# Nanobody design against SqdX

The target is SqdX from an unclassified Faecalibacterium: MTVEDRQKCRAALWHWKLIERQTDPRNLSWAQALRRTAAYYERRDPIRAGILKERYRRHRTEEQVLEELHIGRTTYQKANTDLMSTLAVYAAQEGAL

Starting nanobody (both chains numbered sequentially): QVQLVESGGGLVQAGGSLRLSCAASGSILSIEYMGWYRQAPGKQRDFLAVIVTGSLTFYADSVKGRFTISRDNAKNTAYLQMNSLKVEDTAVYYCAAVLEGDSMRLYWGQGTQVTVSS

A model of the two together, with the target as the first chain:
């Protein structure tokens, strides 16, 4: 994943609630990529699903997320890397990347 | 550490246009994205627009179609072109930035007043 792609994925995650309300075609592709990313983890990985909810939709602080999910910082950082990689794959498939 | 300076605010008649600028400076600048917010008296600070390196943009519904965010990467400057201004657009407008590698920490400018008269 390139530096630019990582920046786009982080911005898309952080602005998820706004993006899902957009009618701009470029943002519709991001909205679909975000939905697919969430769907991939929802029944498969409660840690990554929890980060999507608590960090990126509710904008809780990192410390609040670590406490809520009962995970350490290393686990959190790896999970975020995985989230961005999965989002990048779906974003490329949707034509947003 | 980054410092943000907004400019371009002022008094404008309804239906008019205004262009805001936000210049970012600092010893080492690795800005992930820049955005604009506003705060009217007695209201919460509202998100308006954000631009990421490489032209990805997001807008609040209240300004979509009227406001355009852009960025000059060489100058580390973001712009907000505001068209078809309404009295309800009267507010203090704030620039914000997120640095690469920073866990969504927003750096804020001091704000610039925009007043739209009828």
């Amino acid at each position: 994943m390139t530096v630019e792609d990582r920046q786009k994925c982080r911005a898309a995650l952080w602005h998820w609630k706004l993006i899902e309300r957009q009618t701009d075609p470029r943002n519709l592709s991001w909205a679909q990529a975000l939905r697919r990313t969430a769907a991939y983890y929802e029944r498969r990985d409660p840690i990554r699903a929890g980060i999507l909810k608590e960090r990126y939709r509710r904008h809780r602080t990192e410390e609040q997320v670590l406490e809520e999910l009962h995970i350490g910082r290393t686990t959190y950082q790896k999970a975020n890397t995985d989230l961005m990689s999965t989002l990048a794959v779906y974003a490329a498939q949707e034509g947003a990347l | 550490q980054v410092q943000l300076v907004e400019s371009g605010g002022g008094l404008v008649q309804a239906g008019g246009s205004l262009r805001l600028s936000c210049a970012a400076s600092g010893s080492i600048l690795s800005i992930e994205y820049m955005g604009w917010y506003r705060q009217a008296p007695g209201k919460q600070r509202d998100f308006l627009a954000v631009i990421v390196t490489g032209s990805l943009t997001f807008y609040a519904d209240s300004v979509k179609g009227r406001f355009t965010i852009s960025r000059d990467n060489a100058k580390n400057t973001a712009y907000l072109q505001m068209n078809s201004l309404k009295v309800e657009d009267t507010a203090v407008y704030y620039c914000a930035a997120v640095l690469e590698g920073d866990s969504m920490r927003l750096y804020w400018g001091q704000g610039t007043q925009v007043t739209v008269s009828s």

All structures and effects reported here come from computer predictions, and none is measured.

## E32Q

The E32Q change is predicted to hurt binding. In the binder's CDR1, E32 packs against target Q7 and forms a salt bridge with R10. Glutamine keeps the size but drops the charge, and the mutant cannot be docked reliably, suggesting that the charge pair matters. The starting design remains the running best.

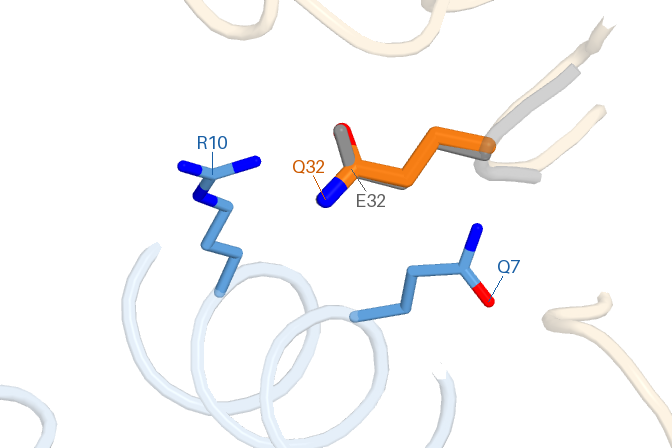
E32Q beside target Q7 and R10, with the old side chain gray, the new one orange and target residues blue. The close-ups each come from a single predicted structure, whose polar contacts are dashed; the description keeps to bonds found in a majority of the models.

## Y59L

Scored against the running best, the Y59L mutant has worse predicted binding and is dropped. Y59, in CDR2, hydrogen-bonds to target Q22 through the backbone. Leucine could in principle do the same, so that contact does not explain why the mutant's placement becomes uncertain.

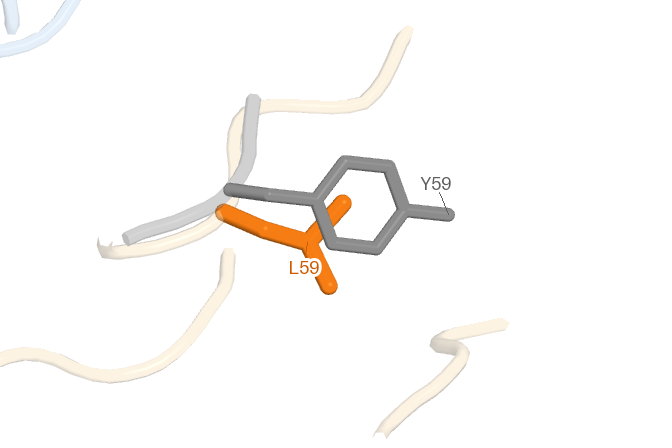
Y59L, with no target residue near enough to draw.

## Y33F

In the Y33F mutant, the modelled bond with the target is stronger than in the running best. CDR1's Y33 packs on target A11, while phenylalanine also reaches H15, and binder T53 gains a hydrogen bond to Q7. Losing the hydroxyl may let the ring settle better against this helix. Y33F is kept.

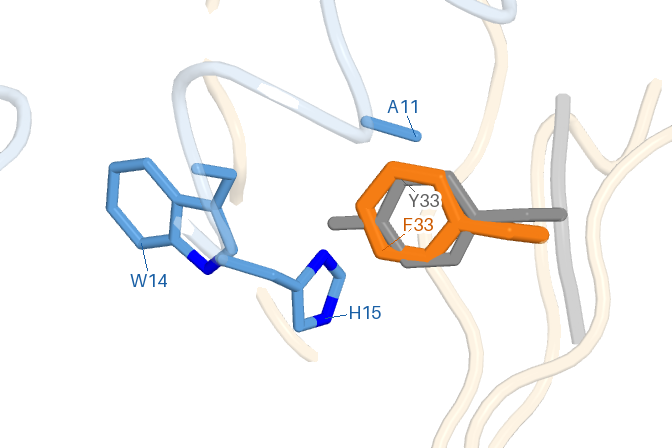
Y33F with target A11, W14 and H15.

## M104I

The M104I change is predicted to help binding and is carried forward. In CDR3, isoleucine preserves methionine's packing on target R10 and W14 and adds a backbone hydrogen bond to R55. Binder S103 gains a backbone bond to R10, and L106 meets W14. The stiffer, branched side chain may steady the loop, outweighing lost binder contacts from T53 to Q7, F58 to H15 and K64 to T23.

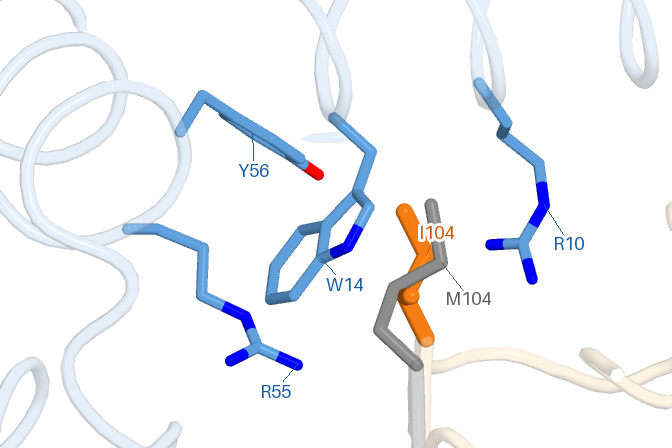
M104I with target R10, W14, R55 and Y56.

## S103P

Against the running best, the S103P mutant's computed binding is far worse. CDR3's S103 makes a backbone hydrogen bond to target R10, whereas proline only grazes R10 and R55. Proline lacks an amide hydrogen and restricts the backbone, which probably disturbs the loop's fit. Serine stays.

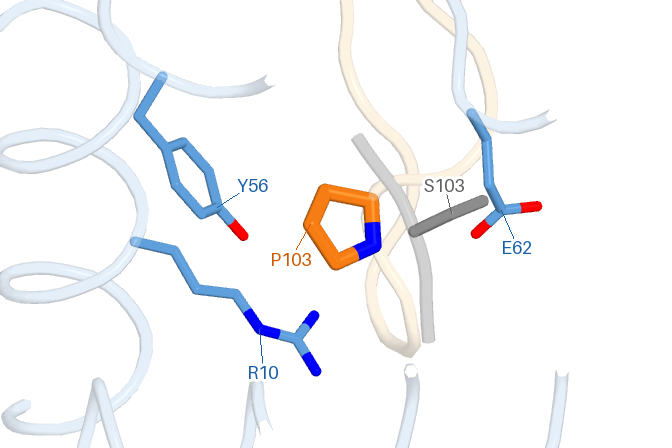
S103P with target R10, Y56 and E62.

## L56S

In the L56S mutant, the predicted association is far weaker than in the running best. CDR2's L56 lies against target K8 and W30, and with serine no dependable binding mode emerges. A small polar group probably cannot replace leucine's nonpolar contact with the lysine chain and indole ring. Leucine is retained.

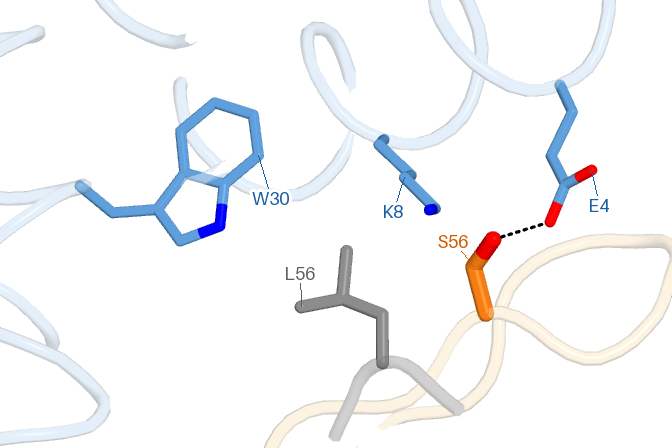
L56S with target E4, K8 and W30.

## L99G

The L99G change is neutral for predicted binding. Leucine and glycine at this CDR3 position both just brush target R10, so the side chain seems to contribute little. The running best is unchanged.

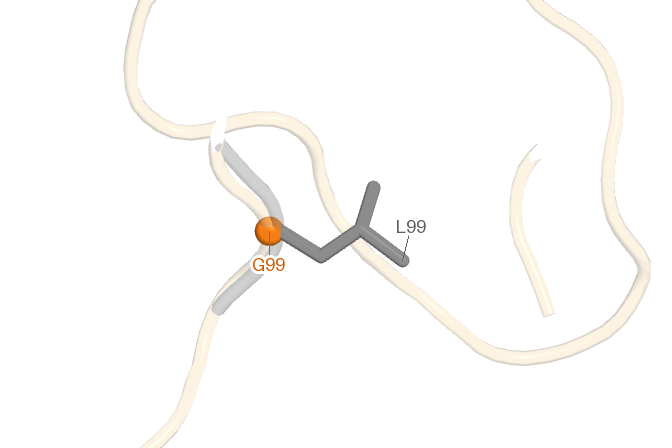
L99G, with no target residue within drawing range.

## E32W

The E32W mutant scores far worse in predicted binding than the running best and is discarded. Binder E32 packs on target Q7 and R10 and pairs with R10's charge. Tryptophan yields no trustworthy complex, probably because it removes the acid, as glutamine does, while adding considerable bulk.

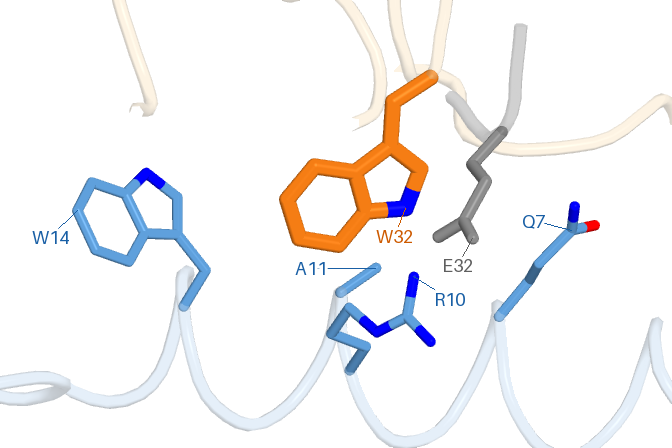
E32W with target Q7, R10, A11 and W14.

## F58W

With F58W, the modelled interaction is stronger than in the running best. CDR2's F58 packs on target A12, I19, N27 and W30. Tryptophan adds A11 and H15 and turns the N27 contact into a hydrogen bond. The small alanines plausibly leave room for a broader ring, whose NH suits the nearby asparagine. This mutant becomes the running best.

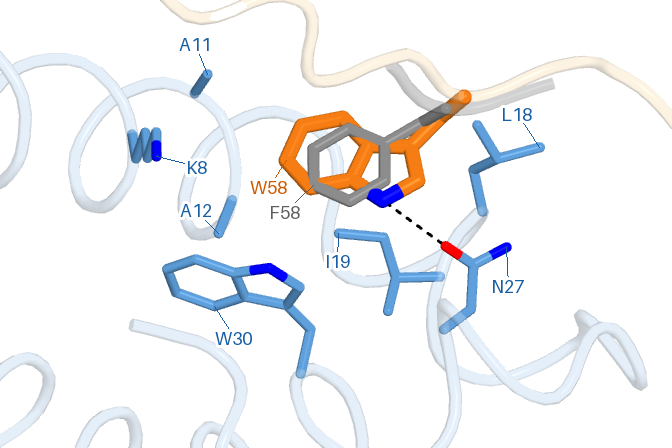
F58W with target K8, A11, A12, L18, I19, N27 and W30.

## V50L

The V50L change is expected to hurt binding severely and is rejected. Both residues at this CDR2 position pack on target H15. Elsewhere, binder K64 gains a salt bridge to D24, but Y59 loses Q22, I104 loses R10 and L106 loses W14. The longer side chain may nudge the nanobody out of position.

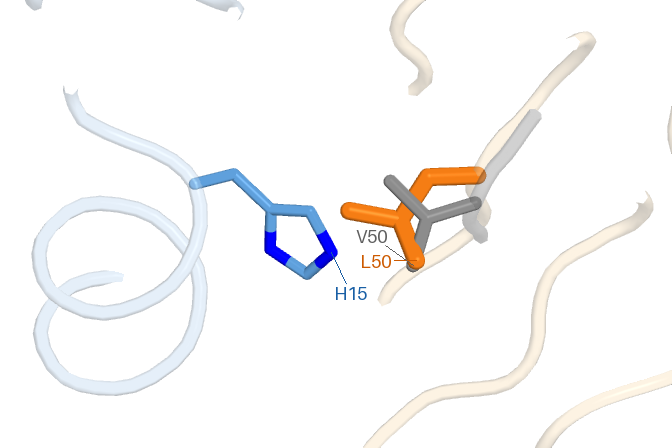
V50L with target H15.

## I104Y

Compared with the running best, the I104Y mutant has far worse computed binding. Tyrosine keeps this CDR3 position's contacts with target R10 and R55 and adds a hydrogen bond to R10, but gives up W14. Binder Y59 again loses Q22 as K64 pairs with D24. The ring appears to fit beside W14 less well than either aliphatic residue, and isoleucine stays.

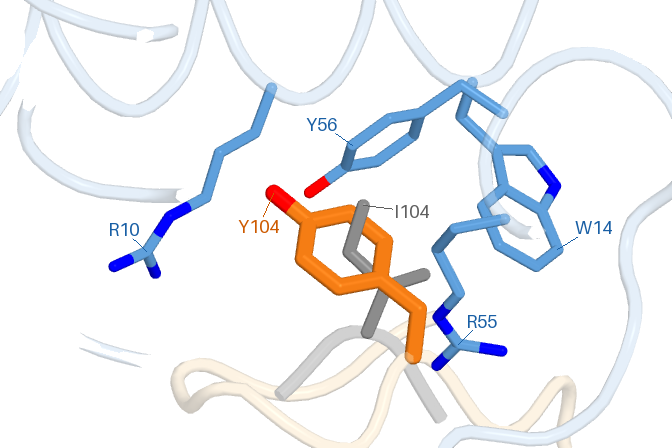
I104Y with target R10, W14, R55 and Y56.

## S103D

In the S103D mutant, predicted binding is about as strong as in the running best. Binder S103 now only skims target R10 and E62. Aspartate makes a backbone bond to R10, a salt bridge with R55 and a hydrogen bond to Y76, but sits against the negatively charged E62. Repulsion may cancel the gains, and the change is not adopted.

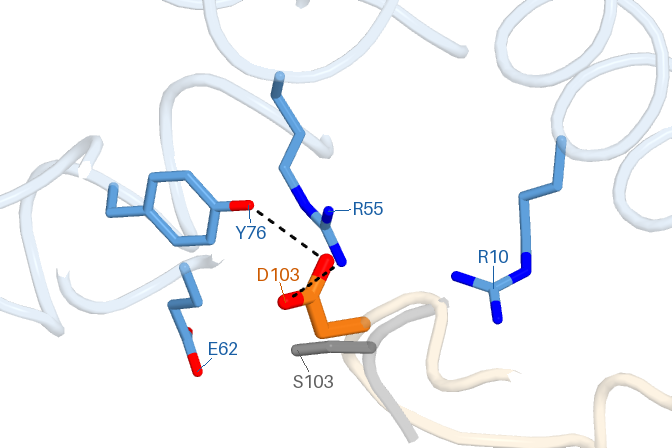
S103D with target R10, R55, E62 and Y76.

## V50T

The V50T change is computed to be neutral for binding. Threonine keeps the binder valine's packing on target H15 and adds a hydrogen bond to it, with no net benefit. Taken with leucine's result, this suggests that size and shape matter more here than polarity. Valine remains.

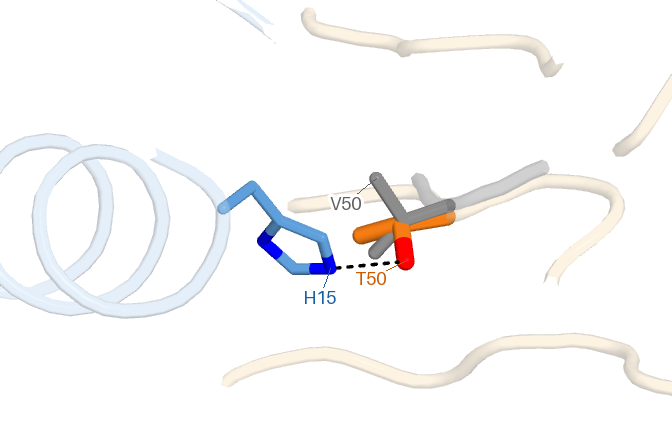
V50T with target H15.

## E32D

Scored against the running best, the E32D mutant has better predicted binding and is kept. Binder E32 at this stage forms salt bridges with target R6 and R10. Aspartate gives up R6, keeps the R10 bridge and adds a hydrogen bond to Q7. Binder F33 and the L99 backbone also gain contacts with R10. The shorter acid may draw the loop closer while preserving the charge that glutamine and tryptophan lack.

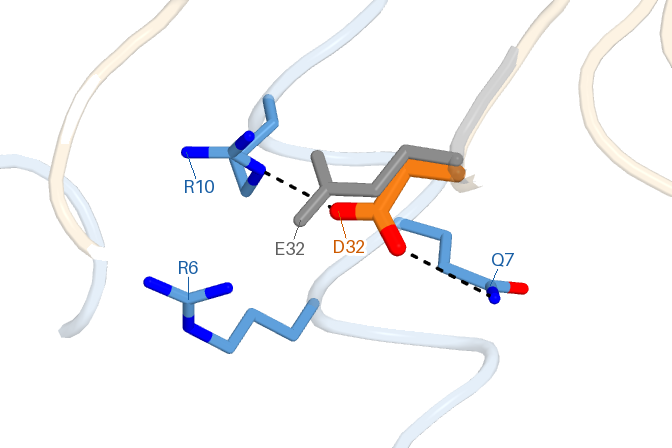
E32D with target R6, Q7 and R10.

## W58M

In the W58M mutant, the modelled bond with the target is far weaker than in the running best. Binder W58 covers target A11, A12, L18, I19 and W30 and hydrogen-bonds to N27, while methionine holds only A11 and I19. Binder D32 also loses its Q7 hydrogen bond. New binder contacts from E100 to R6 and I104 to Y56 apparently cannot replace the broad ring, so tryptophan stays.

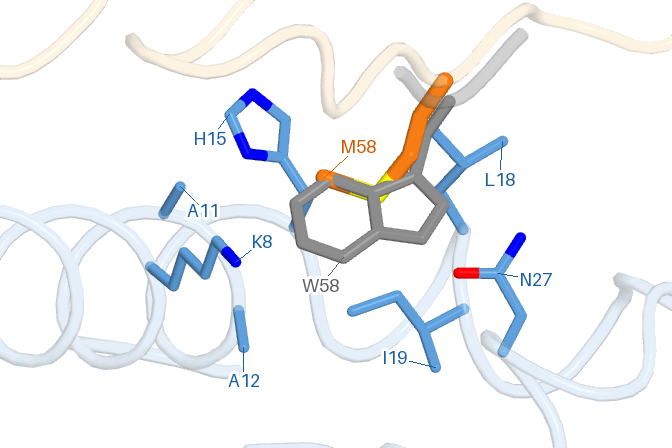
W58M with target K8, A11, A12, H15, L18, I19 and N27.

## F33G

The F33G change is predicted to hurt binding badly and is dropped. Binder F33 spans target R10, A11, W14 and H15. Glycine has no side chain to fill that space, a likely reason the mutant finds no convincing position on the target.

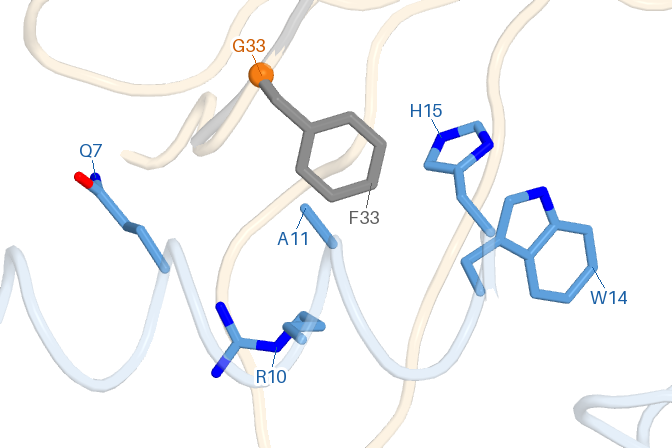
F33G with target Q7, R10, A11, W14 and H15.

## The final design

The overall best combines E32D, Y33F, F58W and M104I. Its predicted binding is far better than the starting design's, and its interface is modelled with confidence.

Final sequence: QVQLVESGGGLVQAGGSLRLSCAASGSILSIDFMGWYRQAPGKQRDFLAVIVTGSLTWYADSVKGRFTISRDNAKNTAYLQMNSLKVEDTAVYYCAAVLEGDSIRLYWGQGTQVTVSS

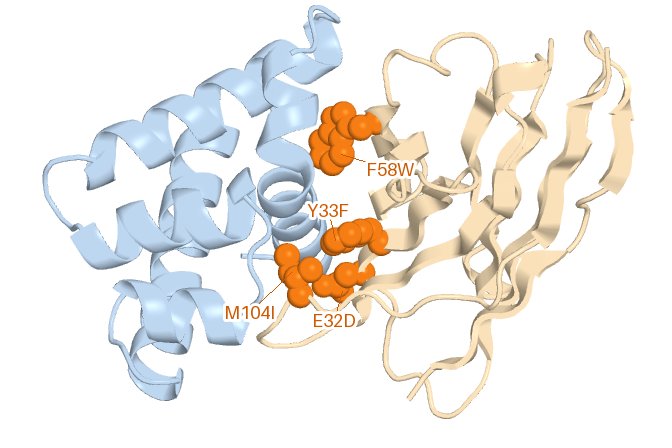
The final complex, with the target pale blue, the binder pale orange and side chains that differ from the start as orange spheres.

## What the predictions favor

SqdX is engaged mainly along its helical surface from Q7 to I19. The predictions favor an acid at binder position 32 to pair with target R10, preferably aspartate. They favor aromatic rings at binder 33 and 58: phenylalanine across target A11, W14 and H15, and tryptophan over A12, I19 and W30, with a hydrogen bond to N27.

Aliphatic residues suit binder 56, with leucine against target K8, and 104, with isoleucine against R10 and W14. Binder 50 does best with a compact valine or threonine beside target H15. CDR3 also holds target R6, R10 and R55 through backbone hydrogen bonds, and tolerates aspartate at 103 or glycine at 99.

The modelled results argue against removing the charge at binder 32, stripping the rings from 33 or 58, putting serine at 56, adding bulk at 50 or 104, and placing proline at 103. Tyrosine is also preferred to leucine at 59, for unclear reasons. An extra hydrogen bond or salt bridge does not by itself ensure a predicted gain, especially when packing is lost or a like charge lies nearby.